Student: One phenylalanine on a target helix has several binder side chains gathered around it. The target is a bacterial polymerase beta nucleotidyltransferase domain-containing protein, and the binder is a nanobody.

Target: MMDYVIAWKDRIRGDEEKRVKLFQEAMDAAIHAAQILVDEFGASKVYLFGSLLNIDDFTIHSDVDIAVEGLKVELYFKALNHIWAILPRGVGIDLVPLEDAGESLKAKIFEIGAILYEKRLAYP

Starting nanobody: QLQLVESGGGLVQAGGSMRLSCAASGSVSTYLSGWHRQAPGKQRELVAAILKSATNYDDSVKGRFTISRDNTKNTVYLQMNSLKVEDTAVYYCARVNLDDGVTRYWGQGTQVTVSS

A model of the two together, with the target as the first chain:
Amino acid sequence: MMDYVIAWKDRIRGDEEKRVKLFQEAMDAAIHAAQILVDEFGASKVYLFGSLLNIDDFTIHSDVDIAVEGLKVELYFKALNHIWAILPRGVGIDLVPLEDAGESLKAKIFEIGAILYEKRLAYP
Amino acid sequence: QLQLVESGGGLVQAGGSMRLSCAASGSVSTYLSGWHRQAPGKQRELVAAILKSATNYDDSVKGRFTISRDNTKNTVYLQMNSLKVEDTAVYYCARVNLDDGVTRYWGQGTQVTVSS
Repeated sequence: MMDYVIAWKDRIRGDEEKRVKLFQEAMDAAIHAAQILVDEFGASKVYLFGSLLNIDDFTIHSDVDIAVEGLKVELYFKALNHIWAILPRGVGIDLVPLEDAGESLKAKIFEIGAILYEKRLAYP
Repeated sequence: QLQLVESGGGLVQAGGSMRLSCAASGSVSTYLSGWHRQAPGKQRELVAAILKSATNYDDSVKGRFTISRDNTKNTVYLQMNSLKVEDTAVYYCARVNLDDGVTRYWGQGTQVTVSS
């Protein structure tokens, strides 16, 4: 057996394992970020879009792409800073106020996006 | 497609002031805009950011730097007061297009040198 073939297969398996682990960590961070946005910053609903929707589209260079509904603009940077603290190393964030998103992005989020978390309605 | 052009950099004495400008050519959209800087041997760091009326600053520049924008000129400014030698860096403006949530644009950078 050629040592080069074994080493090459081991590198490919190792890279795939790192990618899958990072995907799991990024998804966990996205869910945690959504909870922060709703519970601590008063957002009404948080959506996932982009490459985290499908592990086959995810790379080790992917960002967490989330859209937020109902986040007051004056809280945007405070919320973003809290989310930065929980991201995996090397993973960035795109935090998009849904109110500012273009129509094409809104349609895509509503068609194929995922709701990560939403505010519980108050009872009358 | 958006092009960002920084201007206003140069040499200034410590304690002085300088204003950087970042003019954008292209369509008007909602952008998350910011200024980053990179000192020799250091990683690029966010200095200030603006989204609509909301602003954010790195702790090292709070009270000294002010980010602002003029929508009629499609321009973002960084007013830098009470400059210190440690503010010496290449300053880059950046924008994130919120229409698609992901497209980022960077300027070419402008050198700011603060002499004691």

How do they meet?

Tutor: That residue is the target's Phe77, met by the binder's Leu32 in CDR1 and much of CDR2. Elsewhere, binder Lys52 pairs with target Asp100, and binder Arg104 with target Asp63 and Asp94. Numbering is sequential along each chain, with no antibody scheme. All structures and binding effects here are computed, not measured. Each step is compared with the baseline, the best design so far.

Student: Alanine 49 in the binder's CDR2 rests against target Phe77. What does alanine 49 to tyrosine do?

Tutor: It is predicted to weaken binding, so alanine stays. No reliable pose emerges, but a large ring may not fit where a methyl group sits.

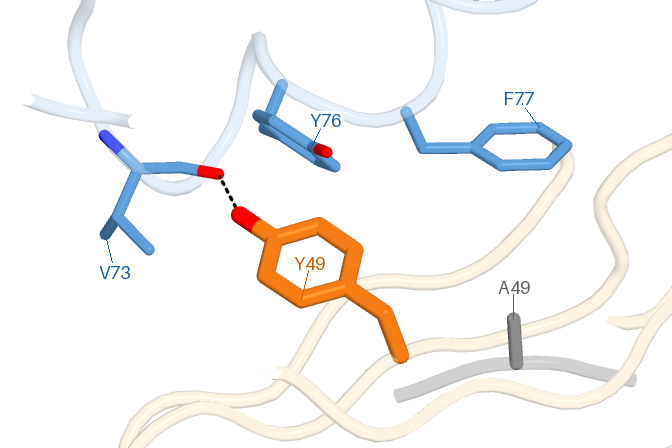
Alanine 49 to tyrosine near target Val73, Tyr76 and Phe77, with the old side chain gray, the new one orange and target residues blue. The close-ups each come from a single predicted structure, whose polar contacts are dashed; the text counts only contacts that most of the models share.

Student: And leucine 32 to asparagine, in CDR1? The leucine touches target Tyr76 and Phe77.

Tutor: Predicted binding is far weaker, and leucine is kept. The variant cannot be placed with confidence; presumably a polar amide is a poor substitute for hydrocarbon beside these aromatic rings.

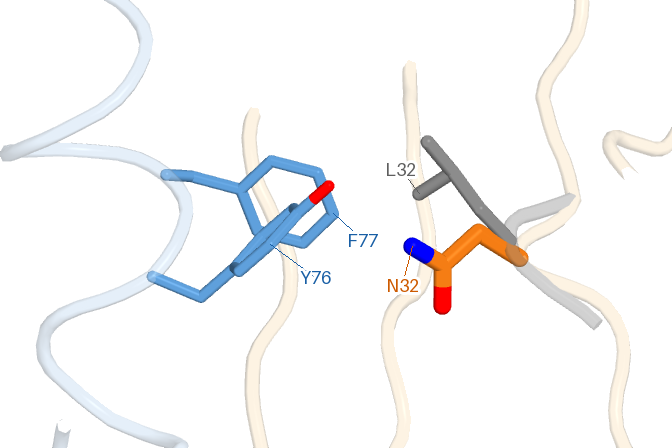
Leucine 32 to asparagine, laid onto the earlier pose beside target Tyr76 and Phe77.

Student: In CDR2, Lys52 lies against target Val73 and forms a salt bridge with target Asp100. What about lysine 52 to tyrosine?

Tutor: The modelled interface deteriorates sharply, so the baseline stands. There is no trustworthy pose to inspect, though a rigid, bulky ring may be hard to accommodate here.

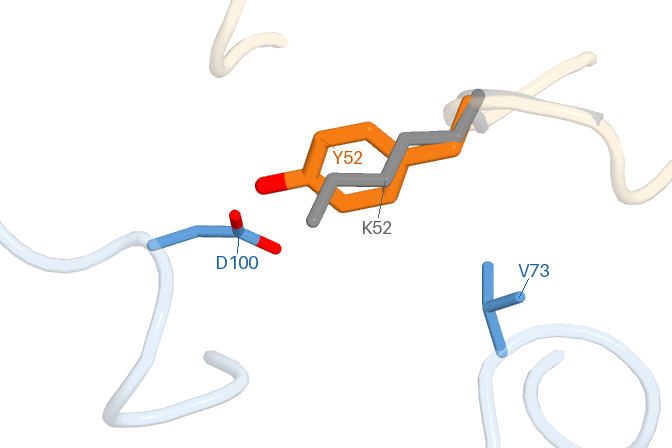
Lysine 52 to tyrosine, laid onto the earlier pose beside target Val73 and Asp100.

Student: From those same contacts, what about lysine 52 to arginine?

Tutor: Predicted binding is stronger, and Arg52 enters the baseline. It keeps both contacts and also packs against target Asp100. Binder Tyr31 gains target Val96 and Pro97, and binder Leu51 gains Pro97 too. Meanwhile binder Leu32 loses target Tyr76, and binder Asp99 loses its backbone hydrogen bond to target Gly102. Since the charge is unchanged, the benefit may lie in this resettled packing.

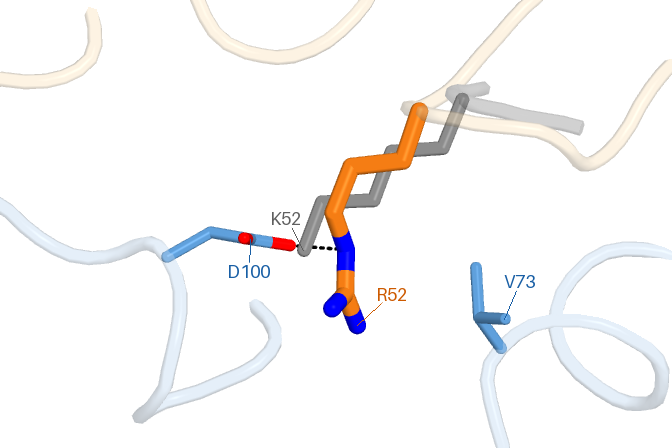
Lysine 52 to arginine, with target Val73 and Asp100.

Student: Val102 in CDR3 touches target Phe49, Asp65 and Asp94. How does valine 102 to leucine fare?

Tutor: The modelled interface deteriorates, so valine remains. Leucine trades target Asp65 for Val96, while binder Tyr31 loses target Val96 and Pro97, and binder Leu98 loses target Ala101. The longer side chain probably displaces its neighbours.

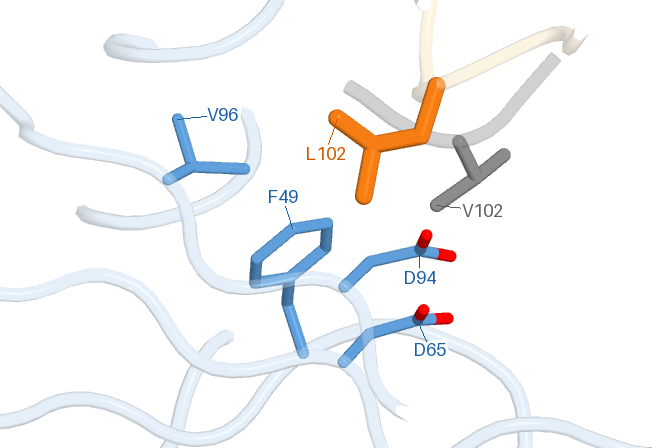
Valine 102 to leucine among target Phe49, Asp65, Asp94 and Val96.

Student: Suppose that valine changes differently, valine 102 to histidine, along with aspartate 100 to tyrosine. The binder's Asp100, also in CDR3, only grazes target Phe49 and Leu105.

Tutor: The pair is predicted to weaken binding greatly and is dropped. Tyrosine brushes target Ser104, while histidine touches target Phe49 and hydrogen-bonds to Asp94. Binder Leu98 gains target Val96, but binder Tyr31 loses it and Pro97. Added bulk may disturb the loop, though this step cannot apportion the blame.

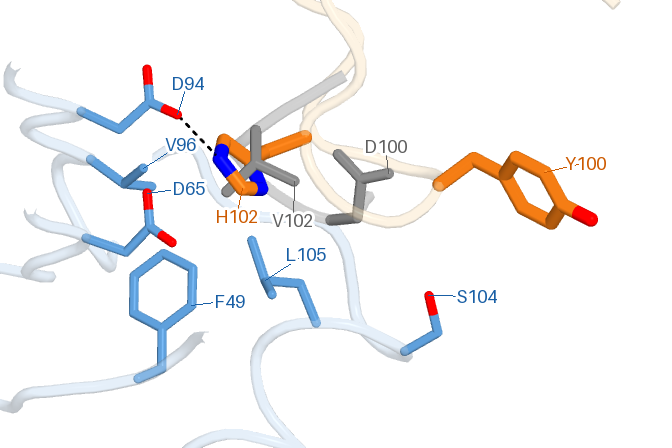
Valine 102 to histidine and aspartate 100 to tyrosine near target Phe49, Asp94 and Ser104, with the old binder laid onto the new pose.

Student: What of threonine 55 to proline in CDR2, with aspartate 99 to serine in CDR3? The threonine skims target Phe77, and the aspartate skims target Ser104 and Leu105.

Tutor: Predicted binding is weaker, and neither is kept. Ser99 makes a backbone hydrogen bond with target Leu105, and other contacts appear with target Val73, Val96 and Lys108. However, Pro55 has no stable partner, binder Ala54 leaves target Phe77, and binder Tyr31 leaves Val96. Proline may distort CDR2, but its effect is not isolated.

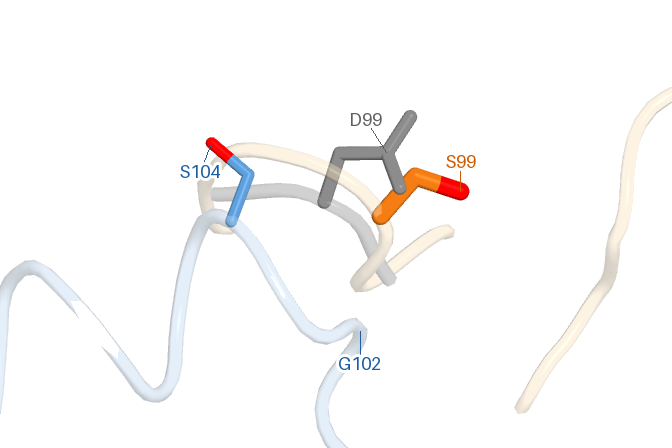
Aspartate 99 to serine, with target Gly102 and Ser104.

Student: Leu98 in CDR3 touches target Asp100 and Ala101, and its backbone bonds to target Gly102. What follows from leucine 98 to tryptophan?

Tutor: The modelled interface improves greatly, and Trp98 joins the baseline. It keeps the backbone bond and covers target Val96, Pro97 and Asp100. Binder Tyr31 gives up Val96 and Pro97, binder Leu51 shifts from Pro97 to target Val73, and the binder's Asp100 gains a backbone hydrogen bond and a salt bridge to target Lys108. The broad indole probably buries this patch better than leucine and helps seat CDR3.

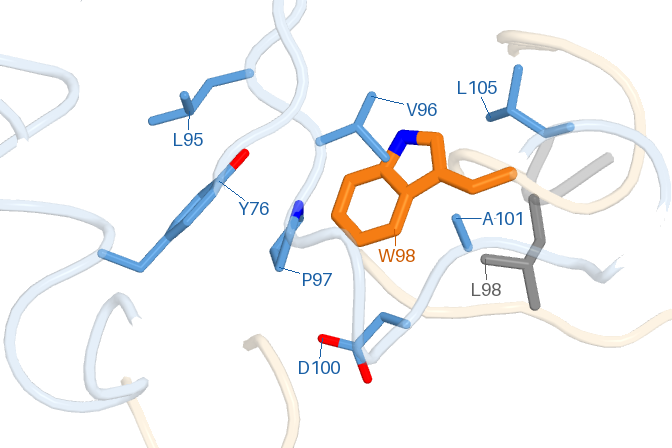
Leucine 98 to tryptophan, with target residues including Val96, Pro97, Asp100 and Ala101.

Student: Back at the binder's Thr55, which hardly reaches target Phe77, what about threonine 55 to isoleucine?

Tutor: Predicted binding is about the same, so threonine stays. Isoleucine makes equally faint contact, which suggests that little of its hydrophobic surface is buried.

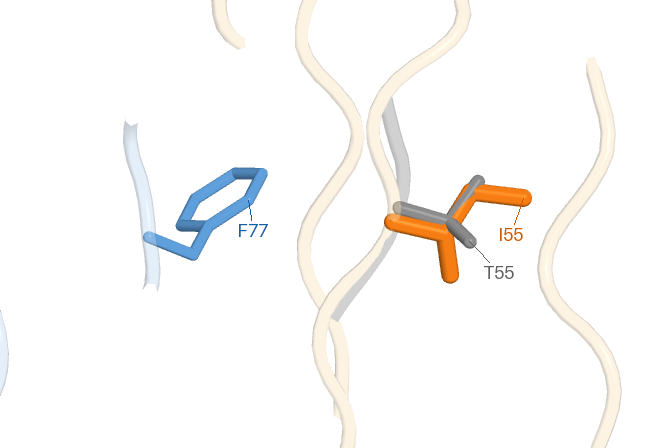
Threonine 55 to isoleucine beside target Phe77.

Student: Now take leucine 32 to phenylalanine with arginine 52 to glutamine. The leucine sits on target Phe77; the arginine meets target Val73 and Asp100.

Tutor: Together they are predicted to weaken binding, and the baseline holds. Phe32 touches target Tyr76 and Phe77, while Gln52 keeps Val73 and replaces the salt bridge with a hydrogen bond. Crowding by the new ring is one possibility, but the two effects cannot be separated.

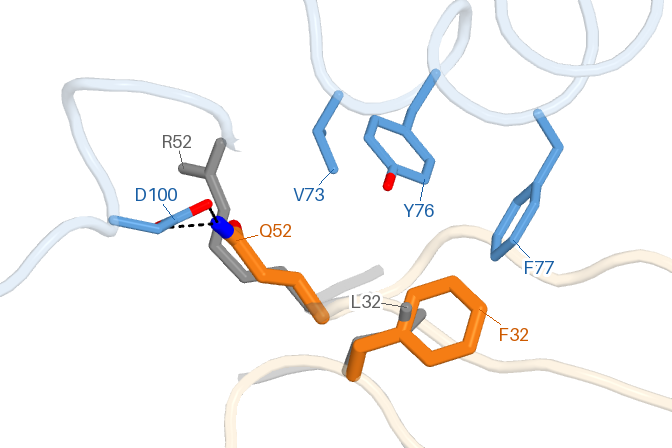
Arginine 52 to glutamine and leucine 32 to phenylalanine, with target Val73, Tyr76, Phe77 and Asp100.

Student: Gly101 in CDR3 just brushes target Leu105. What does glycine 101 to arginine bring?

Tutor: The modelled interface is no better or worse overall, and glycine is retained. Arginine also only brushes Leu105, apparently finding no partner for its charge. The salt bridge from binder Asp100 to target Lys108 disappears at no evident cost.

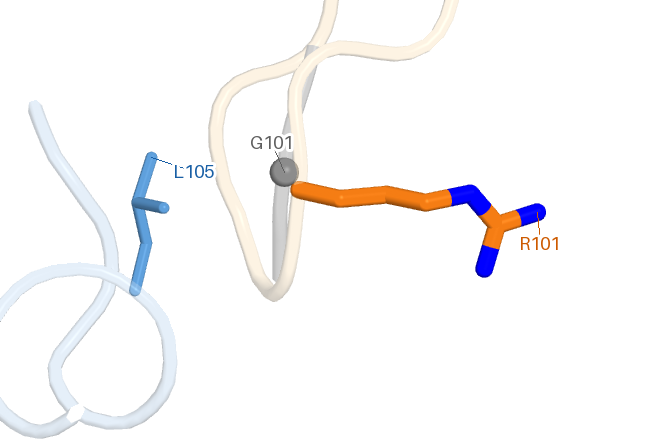
Glycine 101 to arginine beside target Leu105.

Student: And glycine 101 to alanine, combined with isoleucine 50 to methionine? That CDR2 isoleucine is at the fringe of target Phe77.

Tutor: Predicted binding holds level, so neither mutation is adopted. Met50 grazes Phe77, Ala101 grazes target Leu105, and the bridge to target Lys108 is lost again. Both positions seem peripheral.

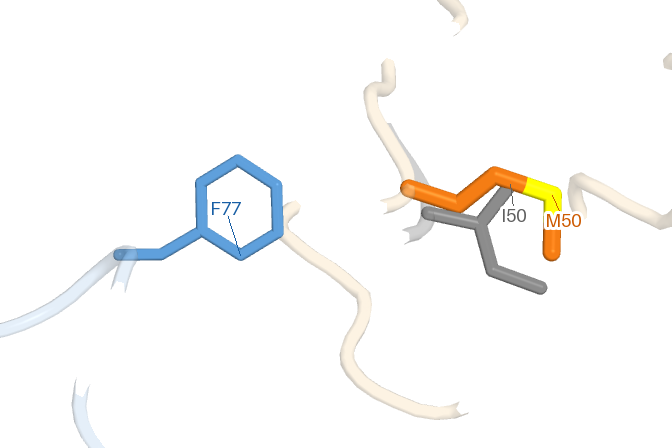
Isoleucine 50 to methionine beside target Phe77.

Student: Binder Val102 now rests on target Phe49 and Asp94. What happens with valine 102 to arginine?

Tutor: The modelled interface deteriorates, and valine stays. Arginine keeps those contacts and forms salt bridges with target Asp65 and Asp94, while binder Trp98 gains target Tyr76 and Asp94. But binder Asp99 loses its backbone bond to target Leu105, and binder Asp100 loses its links to target Lys108. Fitting the long side chain seems to pull CDR3 off that helix, outweighing the new charge pairs.

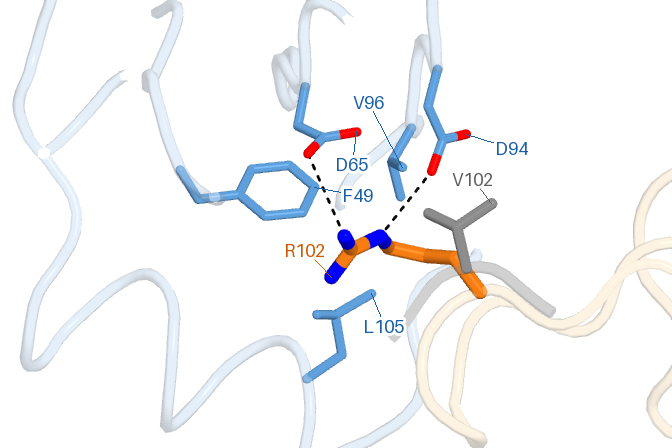
Valine 102 to arginine among target Phe49, Asp65, Asp94, Val96 and Leu105.

Student: Consider asparagine 56 to threonine with aspartate 100 to isoleucine. The CDR2 asparagine touches target Phe77, and the CDR3 aspartate bonds to target Ser104 and Lys108.

Tutor: There is little change in predicted binding, and none to the baseline. Thr56 still meets Phe77. Ile100 keeps the packing on Ser104 and the backbone bond to Lys108, without the Ser104 hydrogen bond or the salt bridge. The carboxylate looks dispensable, unless the mutations offset each other.

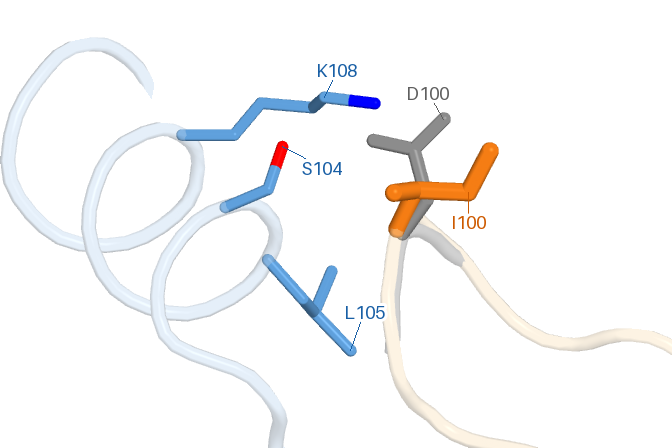
Aspartate 100 to isoleucine, with target Ser104, Leu105 and Lys108.

Student: What about valine 102 to histidine alone, where the valine meets target Phe49 and Asp94?

Tutor: It is predicted to weaken binding and is set aside. Histidine hydrogen-bonds to Asp94 but leaves Phe49, and salt bridges are lost from binder Arg104 to target Asp94 and from binder Asp100 to target Lys108. Leucine, arginine and histidine all exceed valine in size, so limited room is a plausible common cause.

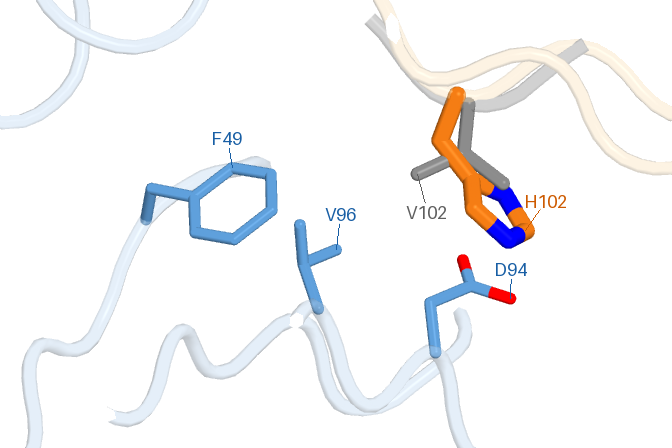
Valine 102 to histidine, with target Phe49, Asp94 and Val96.

Student: How about tyrosine 31 to proline in CDR1, with asparagine 97 to serine in CDR3? The tyrosine now scarcely reaches target Asp100, and the asparagine has no lasting target contact.

Tutor: This step is predicted to strengthen binding, and both mutations enter the baseline. Pro31 settles against target Asp100, while Ser97 has no steady partner on the target. Proline may stiffen CDR1, or serine may help CDR3 indirectly; neither can take the credit alone.

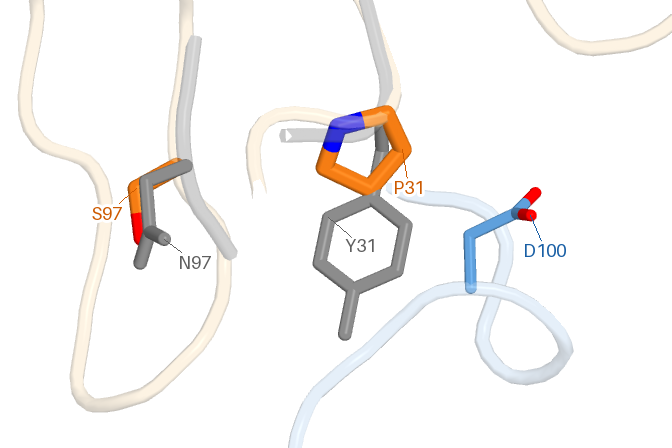
Tyrosine 31 to proline and asparagine 97 to serine, with target Asp100.

Student: Binder Asn56 leans on target Phe77. What does asparagine 56 to aspartate do?

Tutor: Predicted binding is essentially unchanged, so asparagine remains. Aspartate keeps Phe77 and adds a hydrogen bond to target Asn81, which may only repay the cost of taking water from a charged group.

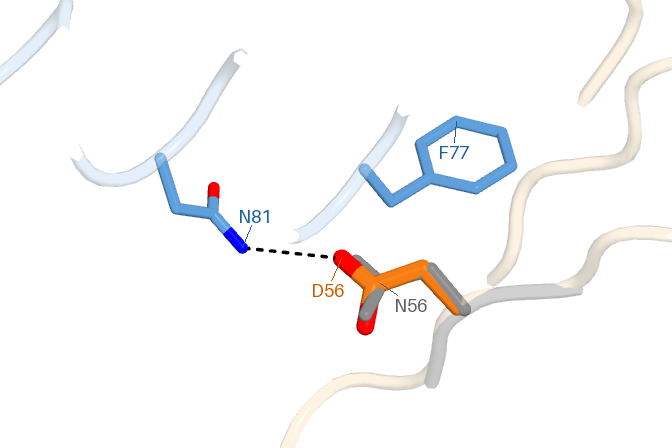
Asparagine 56 to aspartate, with target Phe77 and Asn81.

Student: And arginine 52 to serine? The arginine still touches target Val73 and pairs with target Asp100.

Tutor: The modelled interface fares about equally well, and the baseline keeps arginine. Serine merely skims Val73 and has no salt bridge, so the contacts do not explain the tie. In this background, that bridge appears unnecessary.

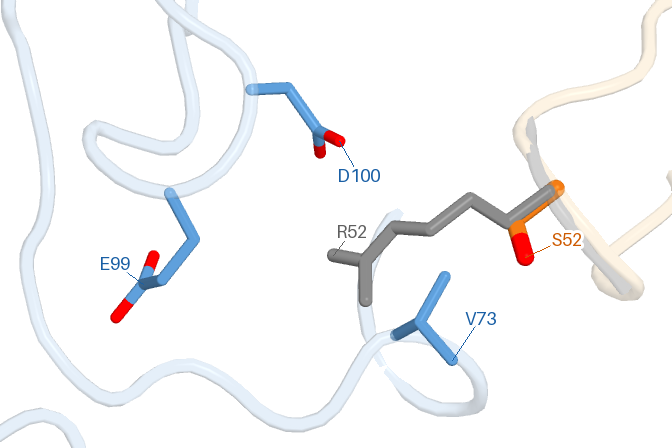
Arginine 52 to serine, with target Val73, Glu99 and Asp100.

Student: Which variant ranks highest overall?

Tutor: The one combining lysine 52 to arginine, leucine 98 to tryptophan, tyrosine 31 to proline and asparagine 97 to serine. Its predicted binding is far stronger than the starting design's, and its interface is modelled with confidence.

Its sequence: QLQLVESGGGLVQAGGSMRLSCAASGSVSTPLSGWHRQAPGKQRELVAAILRSATNYDDSVKGRFTISRDNTKNTVYLQMNSLKVEDTAVYYCARVSWDDGVTRYWGQGTQVTVSS

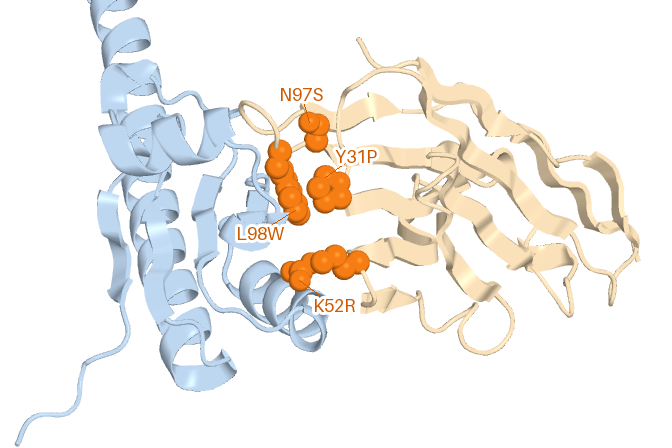
The whole final complex, with the target pale blue, the binder pale orange and side chains that differ from the start as orange spheres.

Student: So what does this target want from a binder?

Tutor: The predictions favor close packing around target Phe77 and its helix, supplied by binder Leu32, Ala49, Leu51, Ala54 and Asn56. In CDR3 they favor a broad aromatic, Trp98, over target Val96 and Pro97, and a compact Val102 against target Phe49 and Asp94. That loop also makes backbone bonds to target Gly102, Leu105 and Lys108, while its Arg104, never varied, pairs with target Asp63 and Asp94.

On the binder, Pro31 and Ser97 are favored as a pair. Arginine beats lysine at 52, although serine does as well in the best design. Positions 50, 56, 100 and 101 tolerate some change without gain, as does 55 with isoleucine. The predictions argue against tyrosine at 49 or 52, polar asparagine at 32, and larger side chains at 102, even ones that add hydrogen bonds or salt bridges.